Student: The target is a DUF3489 domain-containing protein from Alphaproteobacteria: MAKTSKAKTKTAQKRKAPAKAKTPGTRANSKQAQLIEMLKRPEGATIDEIVKKFDWQAHTVRGALAGALKKKLGLNVQSEKVEGRGRVYRIKA

The starting binder is a nanobody, numbered sequentially along its chain: EVQLVESGGGVVQPGGSLRLSCVASRITVSSNDMAWYRQTPGNQRDWLATIYSSGSIYYADSVKGRFTVSRDNAKNTVYLQMNSLRPEDTALYYCRDYNGDYWGQGTLVTVSS

Backbone model:
């Protein structure tokens, strides 16, 4: 039960990352960065999978895909229907 | 550092079954998204299936209905049950941890008469 080092961290082994990774580390710690990584996988992700992973509502997921990732960051977010799985989103090069 | 050790590969006849295991150290398989891939010589690794930390499981079309992923959290192990094996399933099979982008060394499956 160590509760020092970090001003307000206690997530999963993270004590605090006061001067960590100001650019990529900040992205790596955010749910947005985790979503980008998930969508770069070969299997991509459905809305439901993203909902379950981040505990977001579906409309929040759709806003992140269309707004934050596609429009704001310019990522090539694509989707296709996959039989038996539904609409699968991926980030393409 | 994270280690993933696959086992359970071997030689089996067409129509046979094998169960592969991936034992993890330094990560908890139930807290990570884990996947199975396979590779034949000269080709890219093909994604086969993913088990999310939530427990949701998805399969590539080429193996859906024949392969089943499961995990045993007490043993920190992910399994791939392969049924109705075909010669084209012959490959080196890898376990992958997406969180740290770690791979095992692979276990060879040969489907041949």
């Amino acid at each position: 039960m160590a509760k020092t080092s970090k001003a307000k961290t206690k997530t999963a082994q993270k004590r605090k990352a006061p001067a960590k990774a100001k650019t990529p580390g900040t992205r790596a710690n955010s749910k947005q960065a985790q979503l980008i990584e998930m969508l770069k996988r070969p299997e991509g992700a459905t809305i439901d999978e993203i909902v379950k992973k981040f505990d977001w509502q579906a409309h929040t997921v759709r806003g992140a895909l269309a707004g934050a990732l596609k429009k704001k960051l310019g990522l090539n977010v694509q989707s296709e229907k996959v039989e038996g799985r539904g609409r699968v989103y991926r980030i393409k090069a | 550092e994270v280690q993933l050790v696959e086992s359970g590969g071997g030689v089996v006849q067409p129509g046979g079954s094998l169960r592969l295991s991936c034992v993890a150290s330094r990560i908890t398989v139930s807290s990570n998204d884990m996947a199975w891939y396979r590779q034949t010589p000269g080709n890219q690794r093909d994604w086969l299936a993913t088990i999310y930390s939530s427990g949701s499981i998805y399969y590539a079309d080429s193996v859906k209905g024949r392969f089943t992923v499961s995990r045993d959290n007490a043993k920190n192990t992910v399994y791939l049950q392969m049924n109705s094996l075909r010669p084209e399933d012959t490959a080196l099979y890898y376990c992958r941890d997406y969180n740290g982008d770690y791979w095992g060394q692979g276990t060879l499956v040969t489907v041949s008469s």

Where do they meet?

Tutor: The target site spans helix residues M38, E49, K52 and K53, loop residues R41 to A45 and E83, and strand residue R85. All structures and binding effects here come from computation, with nothing measured.

Binder D33 forms salt bridges with target R41 and K53. Binder Y37, W47, T50 and Y98 gather around target R41, P42 and E43, while binder Y52 and Y58 both lie against target E49.

Student: What does S56N do in the binder's CDR2?

Tutor: It is predicted to diminish binding. Serine only grazes target K52, and the asparagine candidate has no reliable pose, so the contacts leave the loss unexplained. The starting design remains the current lead.

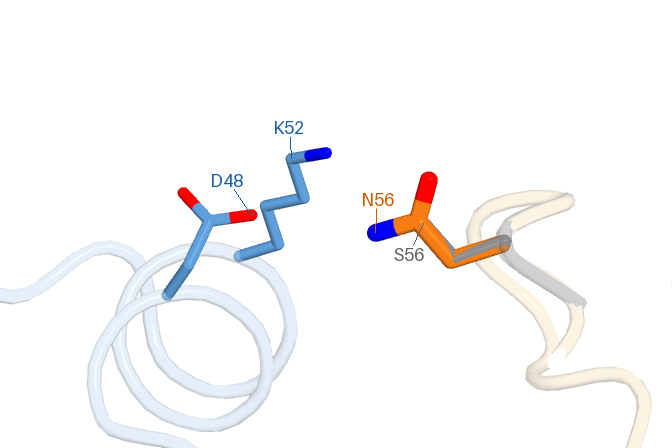
S56N near target D48 and K52, with the old side chain gray, the new one orange and target residues blue. Only one of the repeated predictions is pictured each time, with dashes for its possible hydrogen bonds; some don't hold up in repeat predictions, and the text doesn't count them.

Student: And Y52S, in the same loop?

Tutor: Predicted binding is greatly diminished. Tyrosine rests against target M38 and E49 and hydrogen-bonds to the backbone of target G44. The serine candidate cannot be placed confidently, but so short a side chain probably cannot span those partners.

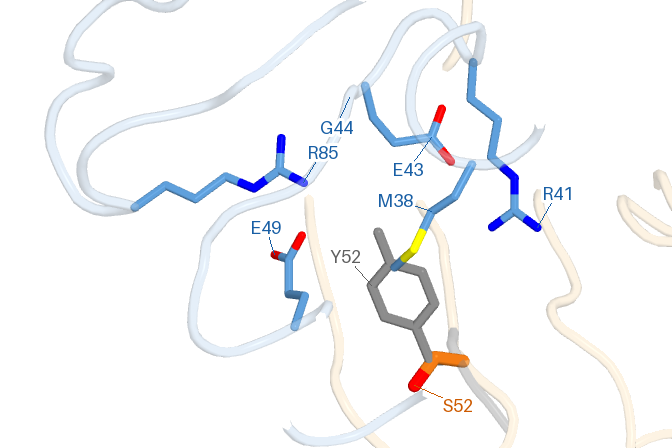
Y52S with target M38, G44 and E49.

Student: What about Y58A, also in CDR2?

Tutor: This replacement is predicted to boost binding greatly, and it gives us a new current lead. Tyrosine hydrogen-bonds to target E49 and packs against both it and target R85, whereas alanine keeps only the R85 contact. However, binder Y52 gains a hydrogen bond to target R85, and binder S54 settles against target K52. Removing the ring may let the rest of the loop fit better.

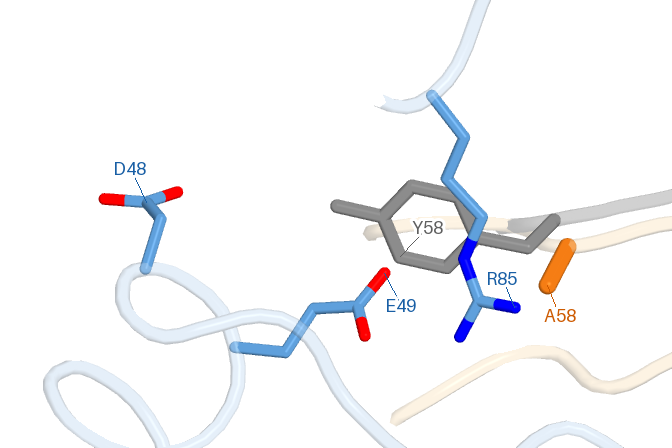
Y58A beside target D48, E49 and R85.

Student: How does Y98L fare in CDR3?

Tutor: It is predicted to diminish binding sharply. Tyrosine lies against target R41 and E43 and hydrogen-bonds to the latter. Leucine yields no dependable pose. It lacks both the flat ring and the hydroxyl, and either loss could matter.

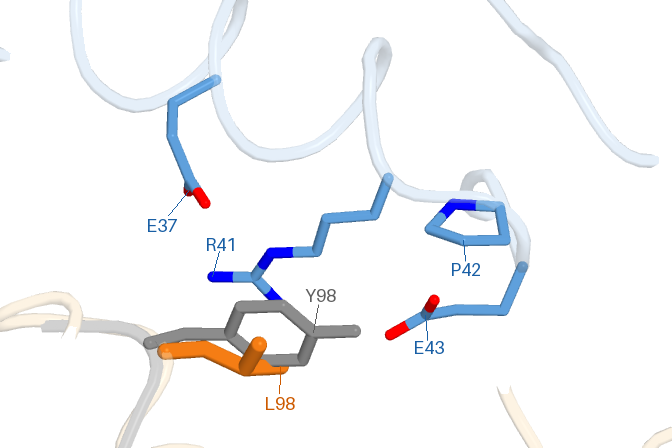
Y98L with target R41, P42 and E43.

Student: What happens with S56N now that Y58A is in place?

Tutor: Binding is expected to diminish greatly. Where serine just brushes target K52, asparagine packs against it and hydrogen-bonds to its backbone. But the pose moves. Binder Y37 gains a hydrogen bond to target E43 and binder A58 meets target E49, while binder W47 loses target P42 and binder Y52 loses its hydrogen bonds to target G44 and R85. Those losses seem to outweigh the gains.

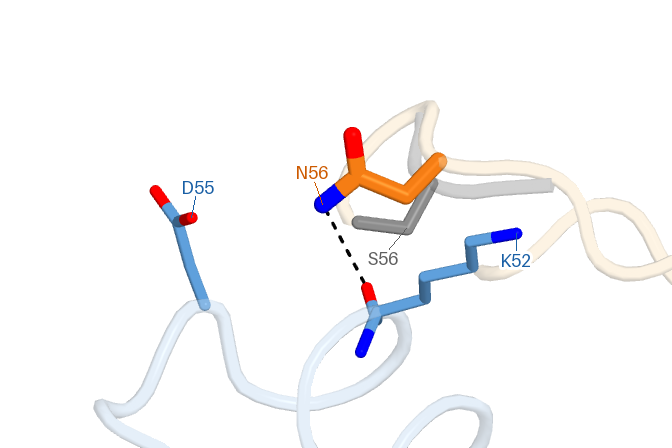
S56N beside target K52 and D55.

Student: And N99D in CDR3?

Tutor: It is predicted to boost binding, so the current lead becomes Y58A+N99D. Asparagine has no stable partner on the target, but aspartate, similar in size and negatively charged, forms a salt bridge with target K53. Binder D33 also packs against that lysine now, and binder S56 gains packing and a hydrogen bond with target E49. A second acid plausibly suits this basic patch.

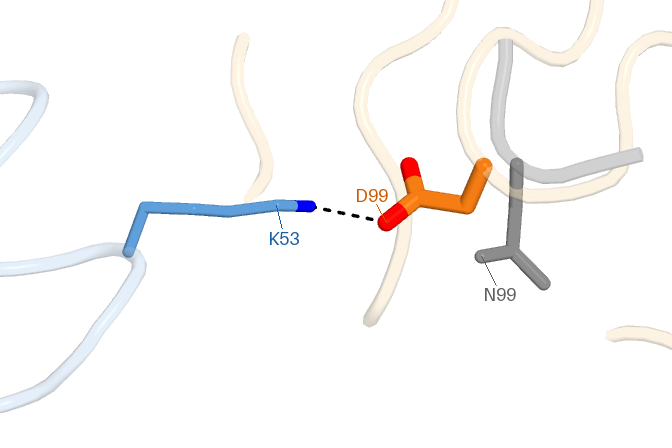
N99D with target K53.

Student: What does D33P do in CDR1?

Tutor: Predicted binding diminishes steeply. Aspartate packs against target R41 and K53 and forms salt bridges with both. No trustworthy pose emerges for proline, which removes the charge and may also distort the loop's backbone.

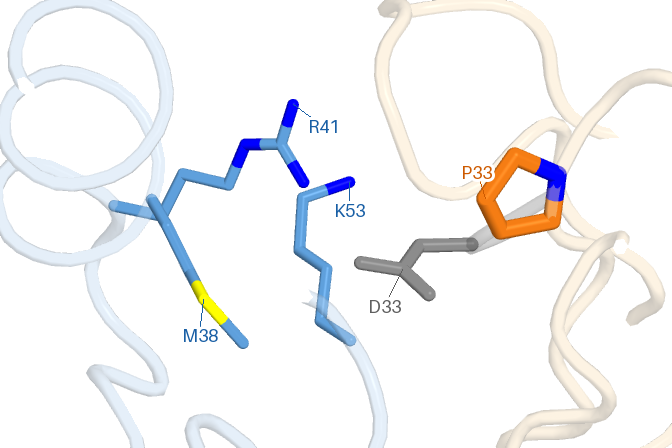
D33P near target M38, R41 and K53.

Student: How about D33N?

Tutor: This too is predicted to diminish binding greatly, and its pose is uncertain. Asparagine has nearly the shape of aspartate and can still hydrogen-bond, but it cannot form salt bridges with target R41 and K53. That points to charge as the important property.

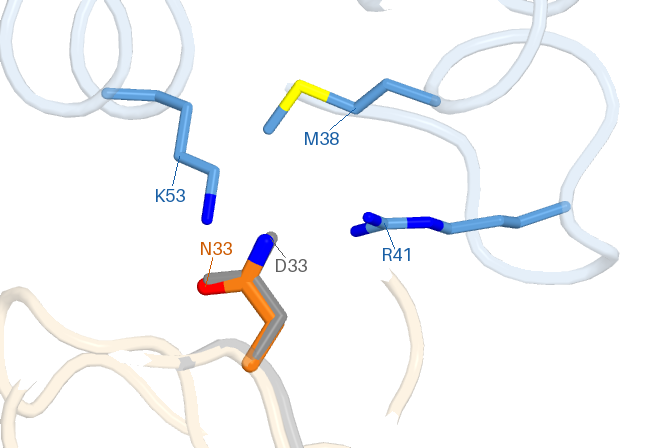
D33N with target M38, R41 and K53.

Student: And D33Q?

Tutor: Again, expected binding is greatly diminished, with no reliable placement. Glutamine reaches farther but is still neutral. All three replacements remove the carboxylate that pairs with target R41 and K53, which is the simplest shared explanation.

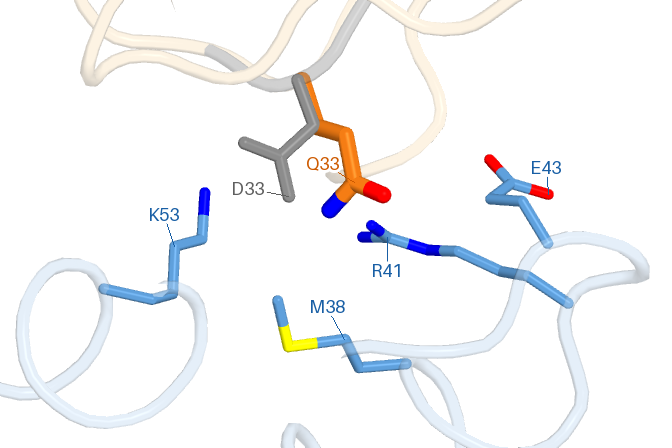
D33Q among target M38, R41, E43 and K53.

Student: Back in CDR3, what does D99R do?

Tutor: It is predicted to diminish binding severely. The acid paired with target K53 becomes a long, positive side chain. Repulsion from the basic patch is a reasonable inference, though there is no firm pose to show it.

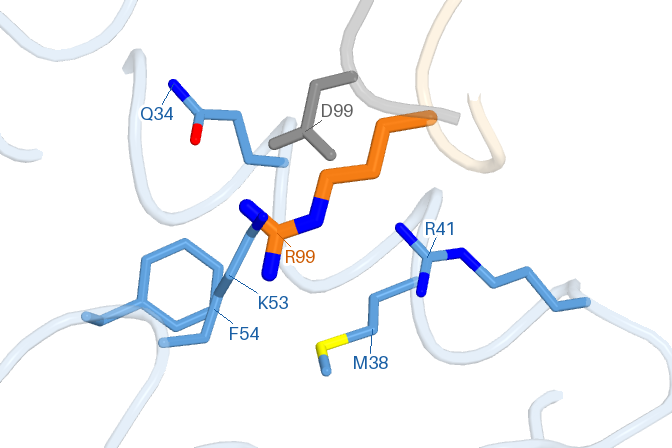
D99R near target M38, R41 and K53.

Student: What about A58F in CDR2?

Tutor: Modelled binding diminishes by a wide margin. Alanine touches only target R85, and phenylalanine adds target E43 and E49. Yet the binder shifts, losing the hydrogen bonds from its Y52 to target R85 and from its S56 to target E49, along with the packing of its S54 against target K52. Both aromatic residues fare much worse than alanine here, suggesting that a ring makes contacts at its neighbours' expense.

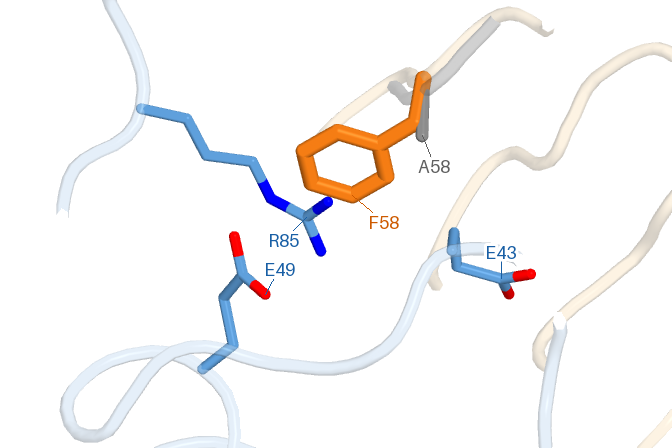
A58F with target E43, E49 and R85.

Student: How does S54G fare in that loop?

Tutor: It is predicted to boost binding and is carried forward, making the current lead S54G+Y58A+N99D. Serine packs against target K52, while glycine hardly reaches it, so the contacts do not explain the gain. Glycine allows backbone angles that other residues disfavor and might ease the loop's turn, but that is conjecture.

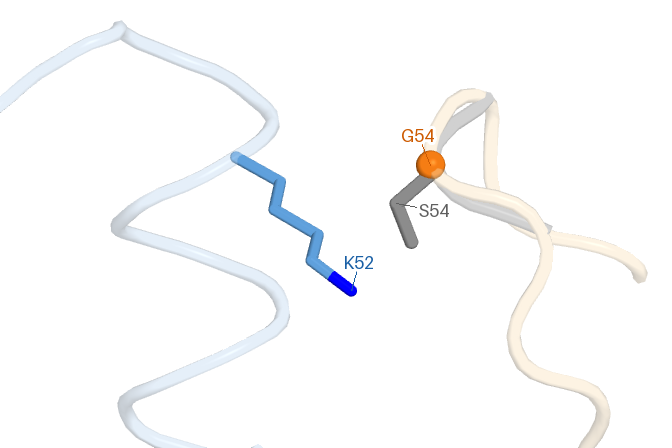
S54G beside target K52.

Student: And next door, S53E?

Tutor: That candidate is predicted to diminish binding greatly. Binder S53 makes only glancing contact with target K53, and glutamate gives no convincing pose. The cause is unclear, although the longer side chain may not fit. A nearby lysine does not guarantee that an added acid helps.

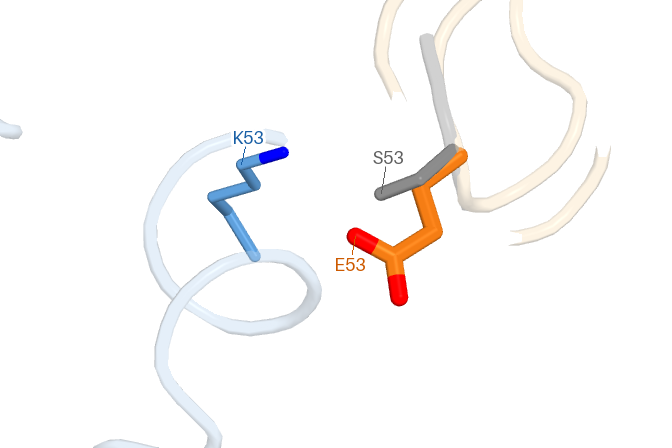
S53E with target K53.

Student: What does D99W do in CDR3?

Tutor: Predicted binding is sharply diminished, and the pose is unresolved. Tryptophan is bulky and cannot replace the salt bridge to target K53. Aspartate comes out ahead of asparagine, arginine and tryptophan here, consistent with a preference for a small acid.

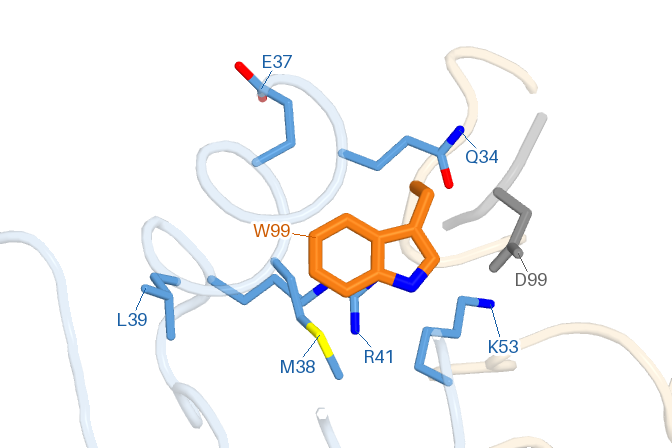
D99W near target M38, R41 and K53.

Student: What about S56N on the current lead?

Tutor: Binding is predicted to stay about the same, so serine is kept. Serine now hydrogen-bonds to target E49 and packs against it. Asparagine retains the packing but hydrogen-bonds to target D48 and K52 instead, apparently an even trade. The same replacement diminishes predicted binding in two earlier backgrounds, so its effect depends on the surrounding residues.

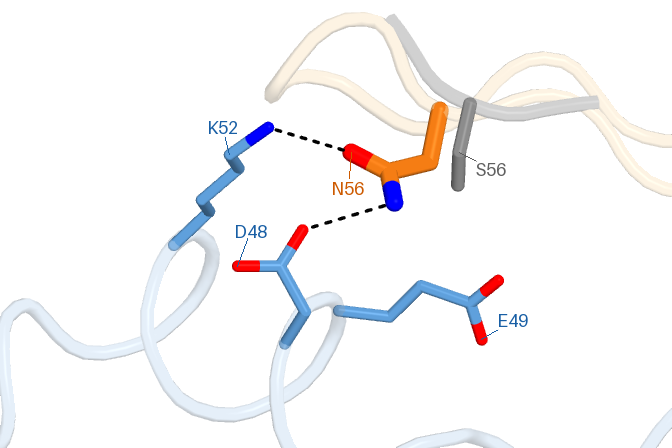
S56N with target D48, E49 and K52.

Student: And G54K, in the same loop?

Tutor: It is expected to diminish binding. Unlike glycine, which just skims target K52, lysine packs against it and hydrogen-bonds to its backbone. The pose changes, adding a hydrogen bond from binder Y52 to target E49 and a salt bridge from binder D99 to target R41, but binder S56 loses its hold on target E49. That loss, or reduced backbone freedom, may outweigh the new contacts.

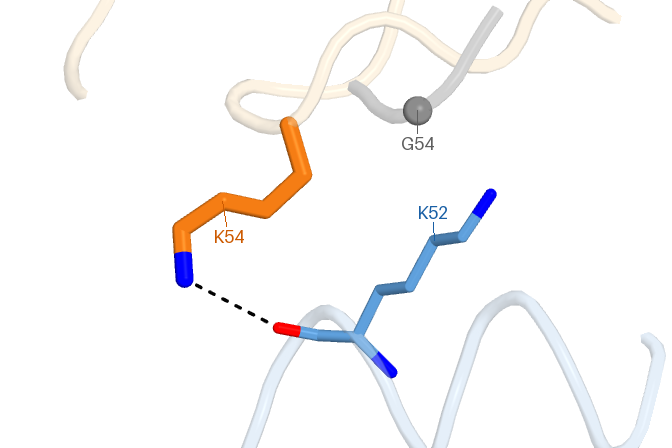
G54K beside target K52.

Student: How does Y52F fare?

Tutor: Predicted binding is essentially unchanged, and the current lead keeps tyrosine. In a shifted pose, phenylalanine still lies against target M38 and E49 but lacks the hydrogen bonds to target G44 and R85. Set beside the large loss with serine in the starting design, this suggests that the ring matters more than the hydroxyl.

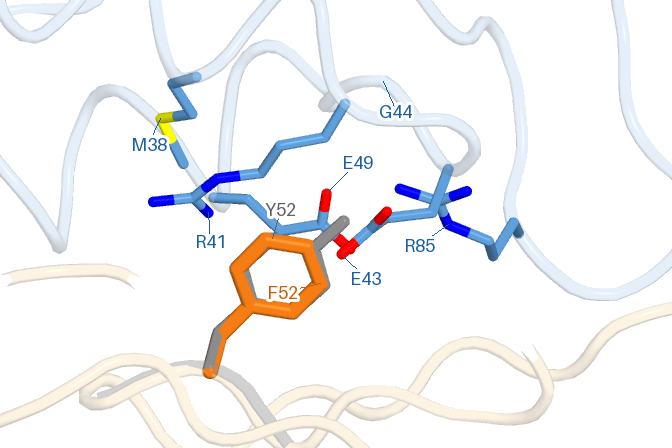
Y52F with target M38, G44, E49 and R85.

Student: What does T50I do in CDR2?

Tutor: It is predicted to diminish binding greatly. Threonine both packs against target E43 and hydrogen-bonds to it. The isoleucine candidate has no credible pose, but a larger, nonpolar side chain would probably crowd that carboxylate and deprive it of a partner.

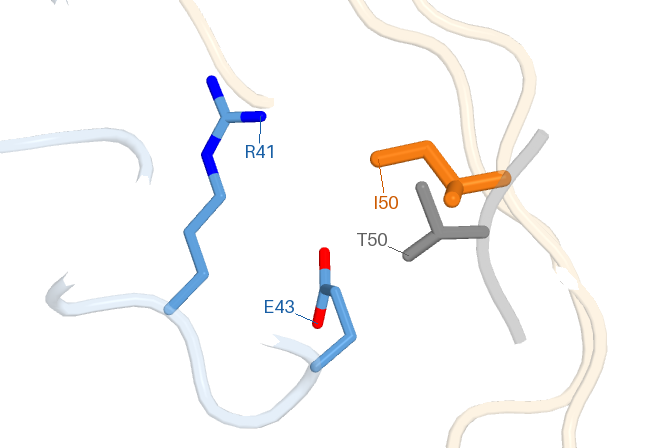
T50I near target R41 and E43.

Student: Which design is best overall?

Tutor: S54G+Y58A+N99D, which has a confidently modelled interface and is predicted to boost binding greatly over the start. Its sequence is: EVQLVESGGGVVQPGGSLRLSCVASRITVSSNDMAWYRQTPGNQRDWLATIYSGGSIAYADSVKGRFTVSRDNAKNTVYLQMNSLRPEDTALYYCRDYDGDYWGQGTLVTVSS

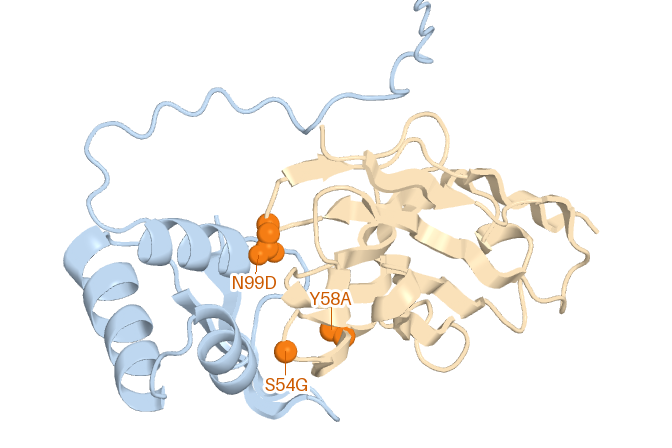
The whole final complex, with the target pale blue, the binder pale orange and side chains that differ from the start as orange spheres.

Student: So what does this target want from a binder?

Tutor: The predictions favor aspartates at binder positions 33 and 99, facing the basic patch of target R41 and K53. Around target E43, they favor the hydrogen bonds and packing of binder T50 and Y98. Binder W47 also lies against that loop, though no candidate tests it. Binder position 52 appears to need an aromatic ring against target M38 and E49, with the hydroxyl optional.

Elsewhere in CDR2, they favor small residues: alanine at 58, glycine at 54 and serine at 53 and 56, with asparagine at 56 tolerated in only one background. They argue against removing either acid, putting aliphatic side chains at 50 or 98, or adding bulk at 53, 54 or 58. Extra contacts from a larger side chain can come with weaker predicted binding when its neighbours lose theirs.